# Substitutions in a minibinder against ClpA

The target was the ATP-dependent Clp protease ATP-binding subunit ClpA, from Hyphomicrobiales.

Target sequence: MTKFRNAQTIKTLCERAEAHALRDQQQEPGAEHFLLAALELEDDTARLAFSRAGAIPDGLHSAIEQQYSEALSSLGLPIGVTDRPTVSVASPAPNGVFSASVSGQDVMQELAKTRARHSPLLGSHIVAIVASMPHGVAARALRSMGVDLDDLRLSAEAVSRERKRA

Starting binder: RRRRRRSEAVTILAYELYMAARRKARRNGDSGSEIVAKIALLVFIFFFFGDDDDDDIVLSILALLYYYVNN

Here is the predicted structure of the unmutated complex.
Amino acid sequence: MTKFRNAQTIKTLCERAEAHALRDQQQEPGAEHFLLAALELEDDTARLAFSRAGAIPDGLHSAIEQQYSEALSSLGLPIGVTDRPTVSVASPAPNGVFSASVSGQDVMQELAKTRARHSPLLGSHIVAIVASMPHGVAARALRSMGVDLDDLRLSAEAVSRERKRA
Amino acid sequence: RRRRRRSEAVTILAYELYMAARRKARRNGDSGSEIVAKIALLVFIFFFFGDDDDDDIVLSILALLYYYVNN
């Protein structure tokens, strides 16, 4: 029973993260997209973790877009003010050969490494993993919203522990 | 003995193959490519939650996915 529910959770995370990446003109989901996907999970634990850390989840996508825009501007590309529909899937991290897809891979690698602790797998587990990543688009977006990453991580870990007692 | 840590490595490989299959499905746009990508996702989920035991059938499917996404 729990294994089936966890499988459905992974399926939802992957599908929703891809949808968010495509909306952002990225070919592969990054940590920021898995964070957005976690906020959509029916268990509501990611949204609860944000609330406890004083963060409003509805502002996250706009904060992420701001980070893409600022990265493009720092490279001298004036298109950072307006959305570019199709072209620049690799532009936000020109030096990092795998930087966008690497952050999403890191989330999945950490999730797989700690899978025994995720029974059941919850959105707050994703929040804790992403909040533990000190660099990248997700970290910058969260900080721009006034979110303390350590506080968010601790809140997510607490929510996760409370739900295991159920 | 507990000398089999390949399960994590195979799980990450399955995730990478799922990502590659998704890219191919978006590029090709046909229902066959979408079905393969769904199979790749199920294989990834199997390795994510699987025990230490390796299923020869699932490993064979993983090898076929590897061939598919690279051709």

All structures and binding effects described here were computed, not measured.

## E16V and F44L

The first candidate changed the binder's E to V at position 16 and F to L at position 44. E16 had hydrogen-bonded to target Q105, while F44 lay against target I10 and M108. Computed binding went down. V16 only grazed Q105 and L44 lost M108, so either substitution could have been responsible.

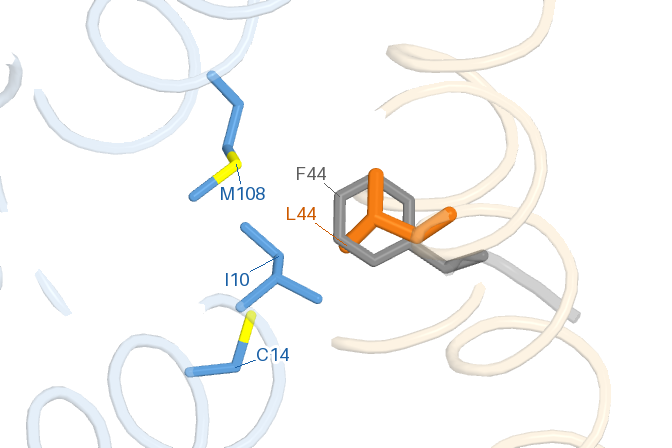
F to L at position 44 near target I10, C14 and M108, with the old side chain gray, the new one orange and target residues blue. The close-ups each come from a single predicted structure, whose polar contacts are dashed; the text counts only contacts that most of the models share.

## R26Y

The starting design, still the current lead, next took R to Y at position 26. R26 had made a salt bridge with target E18, touched L22 and hydrogen-bonded to the Q27 backbone. This candidate was predicted to bind far worse. It could not be placed reliably, perhaps because tyrosine lacks the charge to pair with E18.

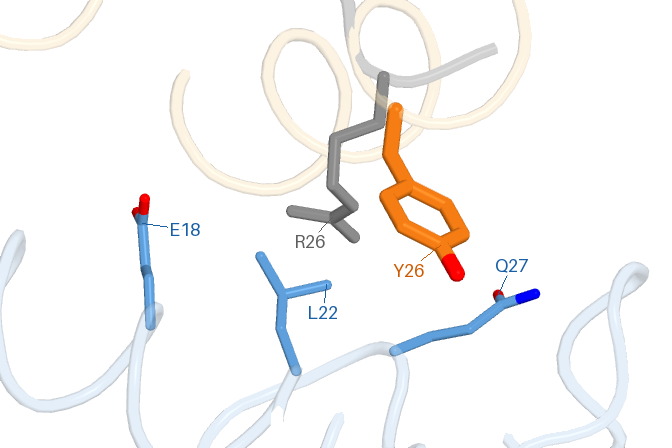
R to Y at position 26, with target E18, L22 and Q27.

## Y15R and F48W

Y to R at position 15 came with F to W at position 48. Y15 had rested on target Q105 and M108, and F48 among target I10, L111, A112 and R115. The modelled interaction became much weaker, with no dependable geometry. A partly buried charge or an oversized ring could explain that.

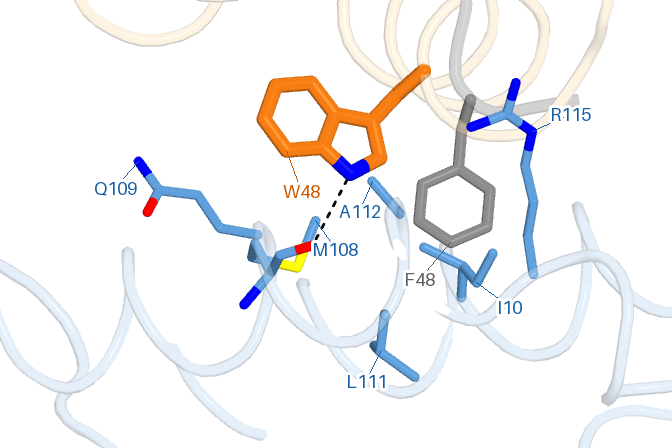
F to W at position 48, with target I10, L111, A112 and R115.

## R22K

R to K at position 22 altered the binder's other salt bridge to target E18. Computed binding fell sharply, and the docking became uncertain. Charge alone was apparently insufficient, suggesting a need for arginine's reach or its branched hydrogen-bonding group.

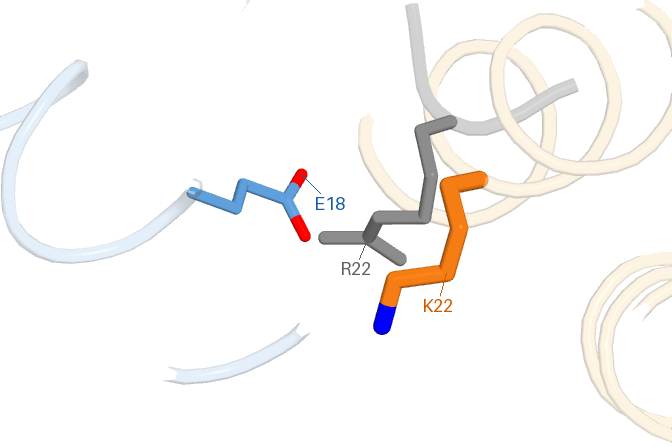
R to K at position 22, beside target E18.

## Y15K, F44W and F48L

This candidate combined Y to K at position 15, F to W at position 44 and F to L at position 48. The original rings had covered the patch around target I10, M108 and L111. It was far inferior by the score. Without a credible complex, no single substitution could be blamed.

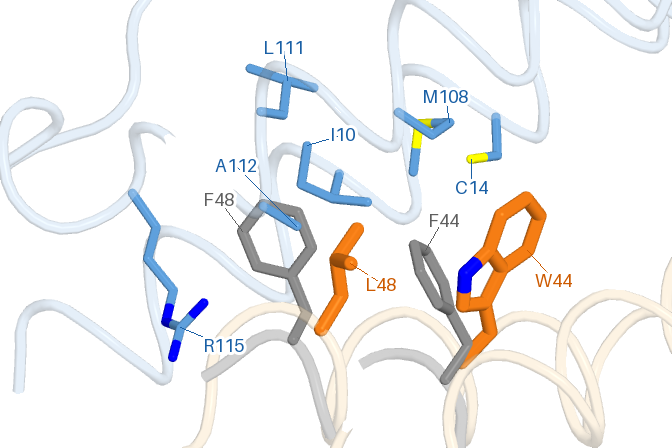
F to L at position 48 and F to W at position 44, near target I10, M108 and L111.

## R23W and F49N

R to W at position 23 accompanied F to N at position 49. R23 had paired with target E28, and F49 had covered target N6, A7 and I10. The candidate was predicted to bind more weakly. The binder shifted, with W23 meeting target Q27 and N49 meeting target K3, probably poor compensation for the lost salt bridge and nonpolar packing.

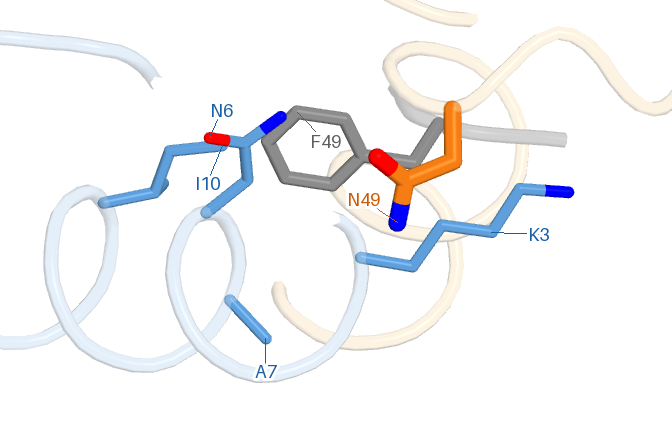
F to N at position 49, with target K3, N6, A7 and I10.

## E8Q and I12M

The binder's first helix received E to Q at position 8 and I to M at position 12. E8 had touched target K113, and I12 target Q109. Computed binding went up, making this the current lead. Q8 hydrogen-bonded to the Q109 backbone, while M12 spread across target Q105, M108 and Q109. Either the new bond or methionine's flexible reach may have helped.

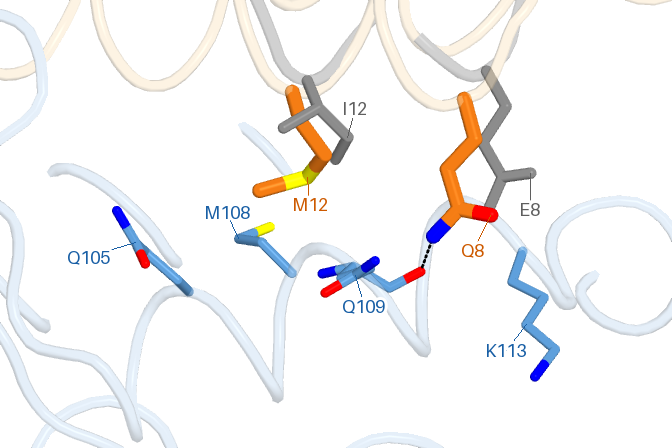
I to M at position 12 and E to Q at position 8, with target Q105, M108, Q109 and K113.

## E16L and A20S

Next came E to L at position 16 and A to S at position 20. E16 had bonded to target Q105, close to the like charge of target E28; A20 had no lasting partner. Predicted binding was much worse. L16 still touched Q105 but could not hydrogen-bond, and binder M12, L41 and I45 each lost some packing, suggesting a wider loosening.

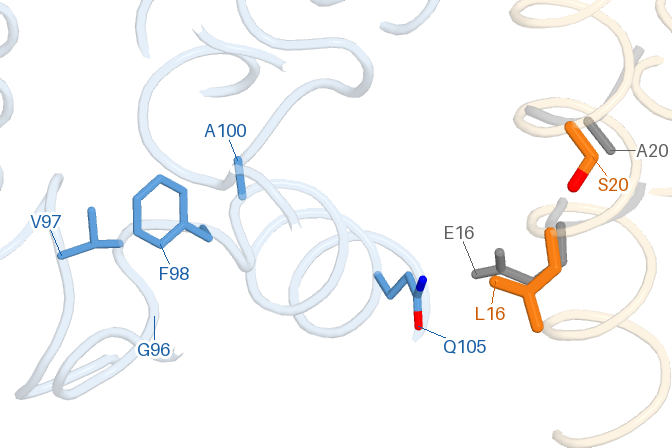
E to L at position 16 and A to S at position 20, near target F98 and Q105.

## A20Q, R23K and R26F

This candidate carried A to Q at position 20, R to K at position 23 and R to F at position 26. A20 had made no steady contact, whereas the arginines had paired with target E28 and E18, respectively. The modelled interaction weakened greatly and had no clear arrangement, plausibly because those salt bridges were disturbed.

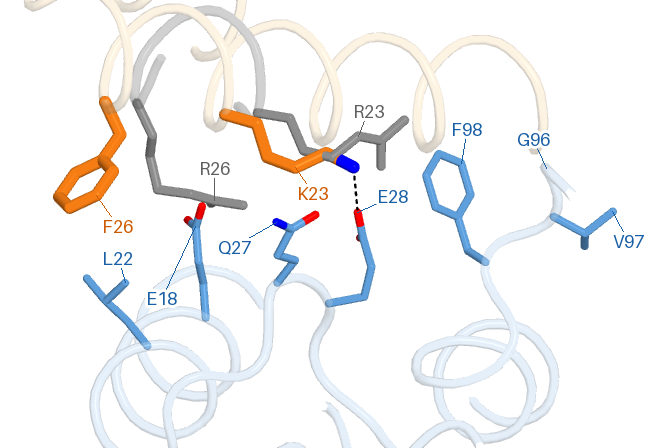
R to K at position 23 and R to F at position 26, with target E18, L22, Q27 and E28.

## L41I and F49M

The binder's second helix took L to I at position 41 and F to M at position 49. L41 had contacted target K11 and C14, and F49 target N6, A7 and I10. Computed binding dropped steeply, leaving the placement uncertain. Both replacements were hydrophobic, so shape probably mattered at one site or both.

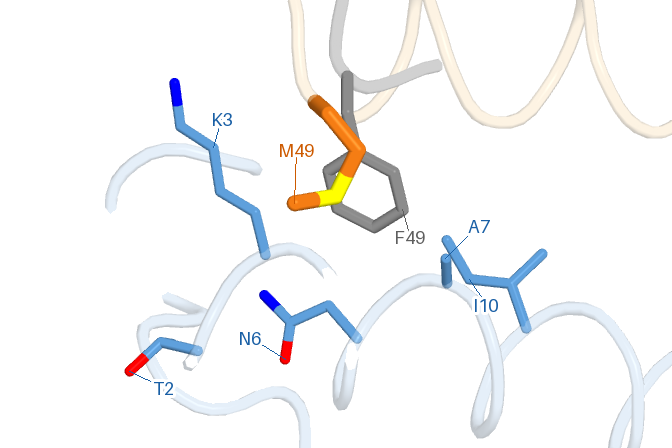
F to M at position 49, near target N6, A7 and I10.

## F47M

F to M at position 47 changed a binder residue with no persistent target contact. The result was inferior by the score. M47 merely brushed target R115, which did not explain the decline.

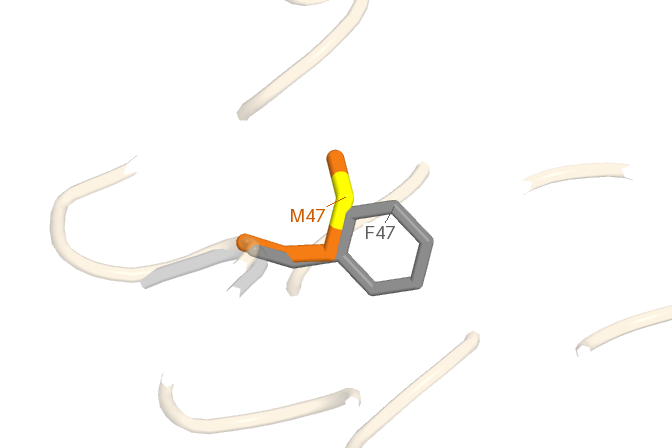
F to M at position 47, with no target residue near enough to draw.

## F48L

F to L at position 48 was now tried alone. F48 had sat among target I10, L111, A112 and R115. The candidate was predicted to bind more tightly and became the current lead. L48 no longer packed against R115 but kept its backbone hydrogen bond there, along with the nonpolar contacts. Leucine may fit this site more easily, a benefit presumably masked earlier by the accompanying substitutions.

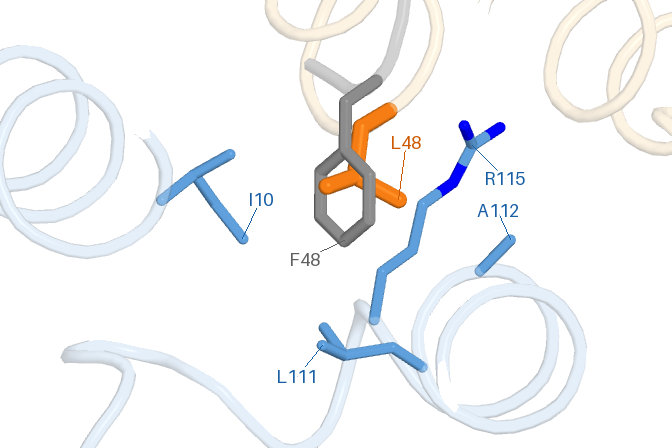
F to L at position 48, among target I10, L111, A112 and R115.

## S7R and G50S

The binder's loops received S to R at position 7 and G to S at position 50. S7 had hydrogen-bonded to target R115, while G50 had no regular partner. The modelled interaction got weaker. Binder S50 gained a backbone hydrogen bond and D51 a salt bridge to R115, but repulsion between that arginine and binder R7 may have outweighed them.

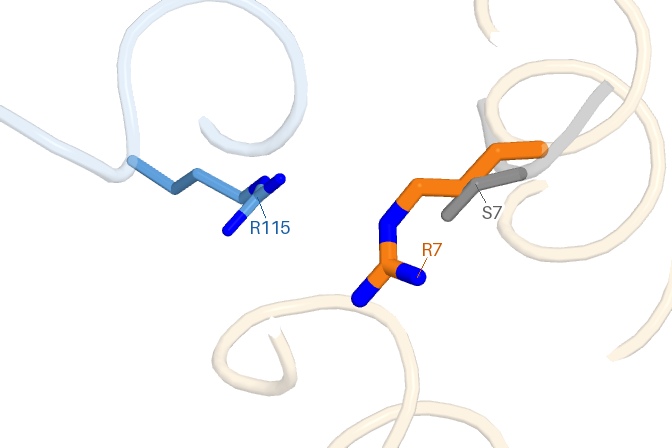
S to R at position 7, beside target R115.

## E16S, F49Y and V69F

E to S at position 16 joined F to Y at position 49 and V to F at position 69. E16 had bonded to target Q105, F49 had touched target N6 and I10, and V69 had no stable contact. Computed binding rose, and all three were carried forward. Y49 kept N6 and hydrogen-bonded to target H118, S16 only skimmed Q105, and F69 stayed unengaged. The tyrosine hydroxyl offered a plausible explanation, though it was not tested alone.

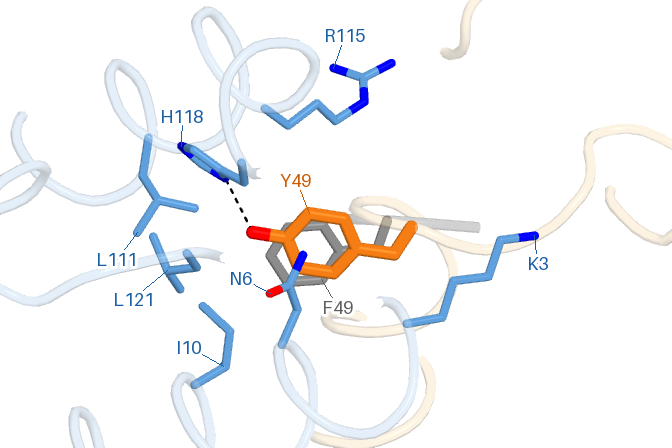
F to Y at position 49, with target N6, I10 and H118.

## Y18N and G50V

Y to N at position 18 was paired with G to V at position 50. Y18 had leaned on target C14, and G50 had grazed target K3. The candidate was predicted to bind far more weakly, without a trustworthy structure. Lost aromatic packing or a stiffer loop could have been the cause.

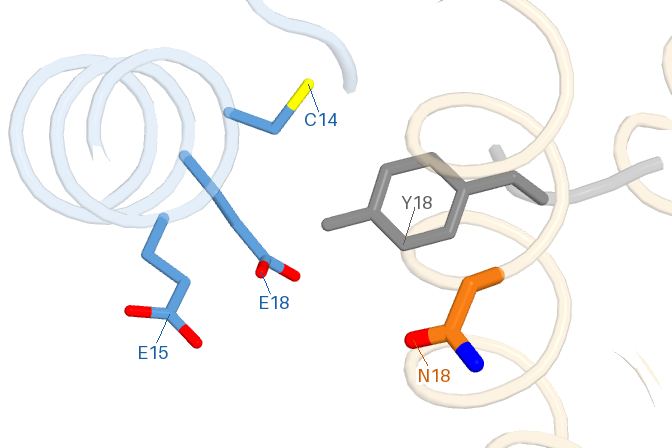
Y to N at position 18, near target C14, E15 and E18.

## R23Y and Y49P

R to Y at position 23 and Y to P at position 49 replaced the binder's partners for target E28 and H118, respectively. This was far inferior by the score, and no convincing complex emerged. Tyrosine could not keep the salt bridge, and proline may have distorted the end of the second helix.

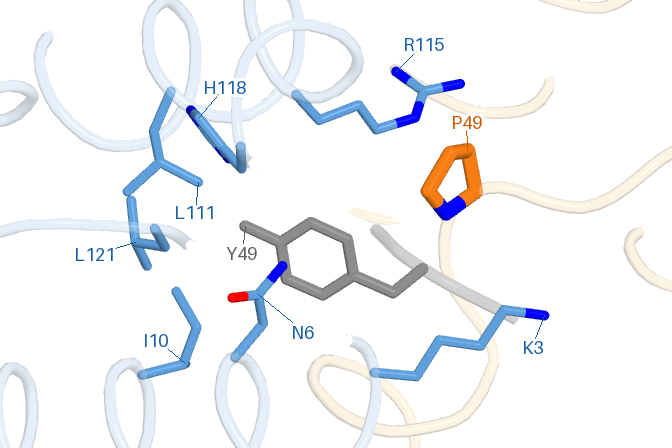
Y to P at position 49, laid onto the earlier design's pose, near target N6 and H118.

## R22I, F44L and Y49F

Here the substitutions were R to I at position 22, F to L at position 44 and Y to F at position 49. R22 had engaged target E18, F44 target I10 and M108, and Y49 target N6 and H118. Computed binding went far down. I22 met target C14 and E15, L44 scarcely reached the target, and F49 lay against target N6, I10 and R115. Lost polar bonds and thinner packing probably added up.

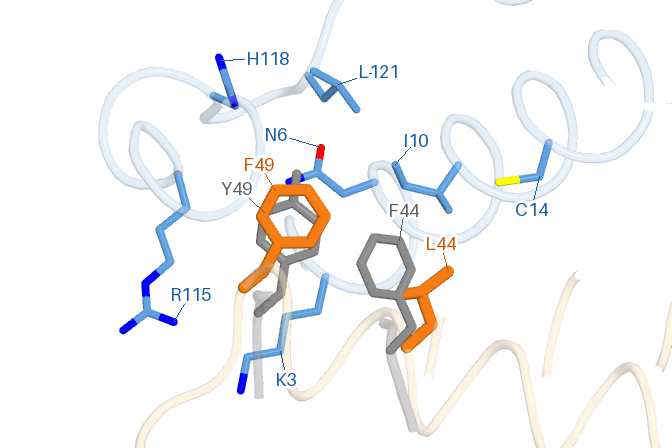
Y to F at position 49 and F to L at position 44, with target N6, I10, C14 and H118.

## F44M and L48R

F to M at position 44 came with L to R at position 48. Both old residues had touched target I10, with F44 also on M108 and L48 on L111, A112 and R115. The modelled interaction was much weaker and its geometry unresolved. Arginine likely suited this nonpolar site beside a positive charge poorly, though losing the ring may also have hurt.

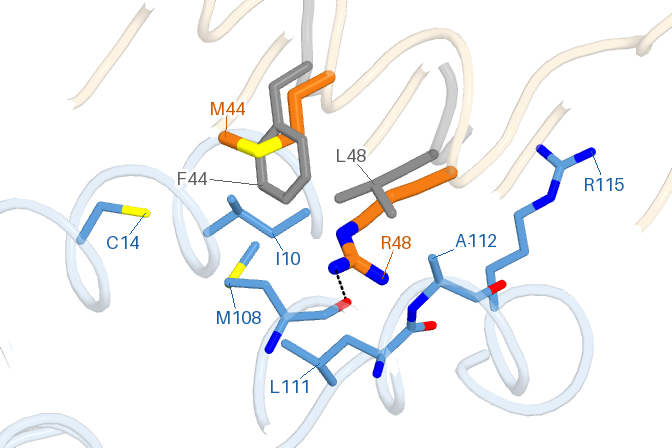
L to R at position 48 and F to M at position 44, near target I10, M108, L111 and R115.

## R5V

R to V at position 5 altered a binder loop residue without a steady target partner. The candidate was predicted to bind worse. V5 found no partner either; binder Y49 gained target I10 and L48 lost its packing against target R115, leaving the cause unclear.

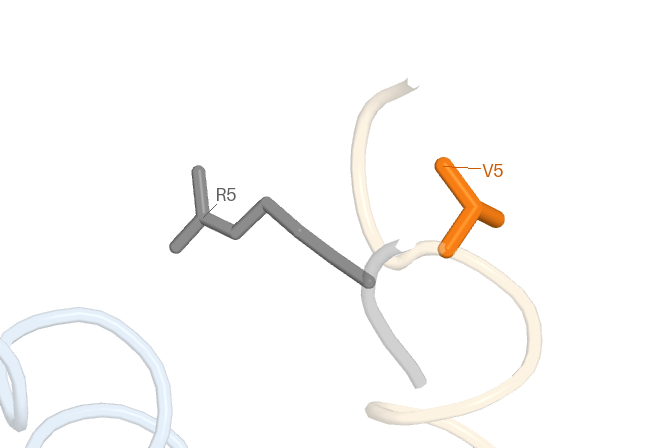
R to V at position 5, with the old binder laid onto the new pose and no target residue near enough to draw.

## The best design and what the target favored

The best design carried E to Q at position 8, I to M at position 12, E to S at position 16, F to L at position 48, F to Y at position 49 and V to F at position 69. It was predicted to bind far better than the start, with a confidently modelled interface.

Final binder: RRRRRRSQAVTMLAYSLYMAARRKARRNGDSGSEIVAKIALLVFIFFLYGDDDDDDIVLSILALLYYYFNN

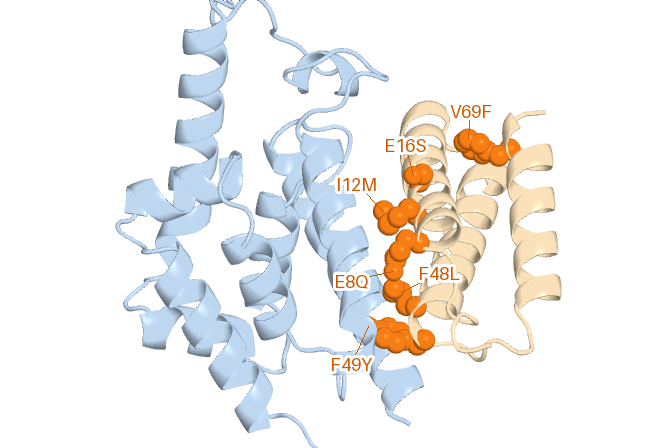
The final complex, with the target pale blue, the binder pale orange and substituted side chains as orange spheres.

The predictions favored arginines at binder positions 22, 23 and 26, facing target E18 and E28. The evidence was clearest at 22 and 26, which were each changed alone. They also favored nonpolar coverage: binder M12, Y15 and F44 over target M108, Y18 on target C14, and L41 and I45 along the target helix bearing A7, I10 and K11. Leucine was preferred to phenylalanine at binder position 48, and Y49 offered a hydroxyl to target H118.

The predictions argued against lysine at binder position 22 and tyrosine at 26. Less certainly, because those substitutions came in combinations, they disfavored replacing binder F44 or adding positive charge at 7, 15 or 48. Even binder R5 and F47, which lacked steady contacts, were preferred to the replacements tried.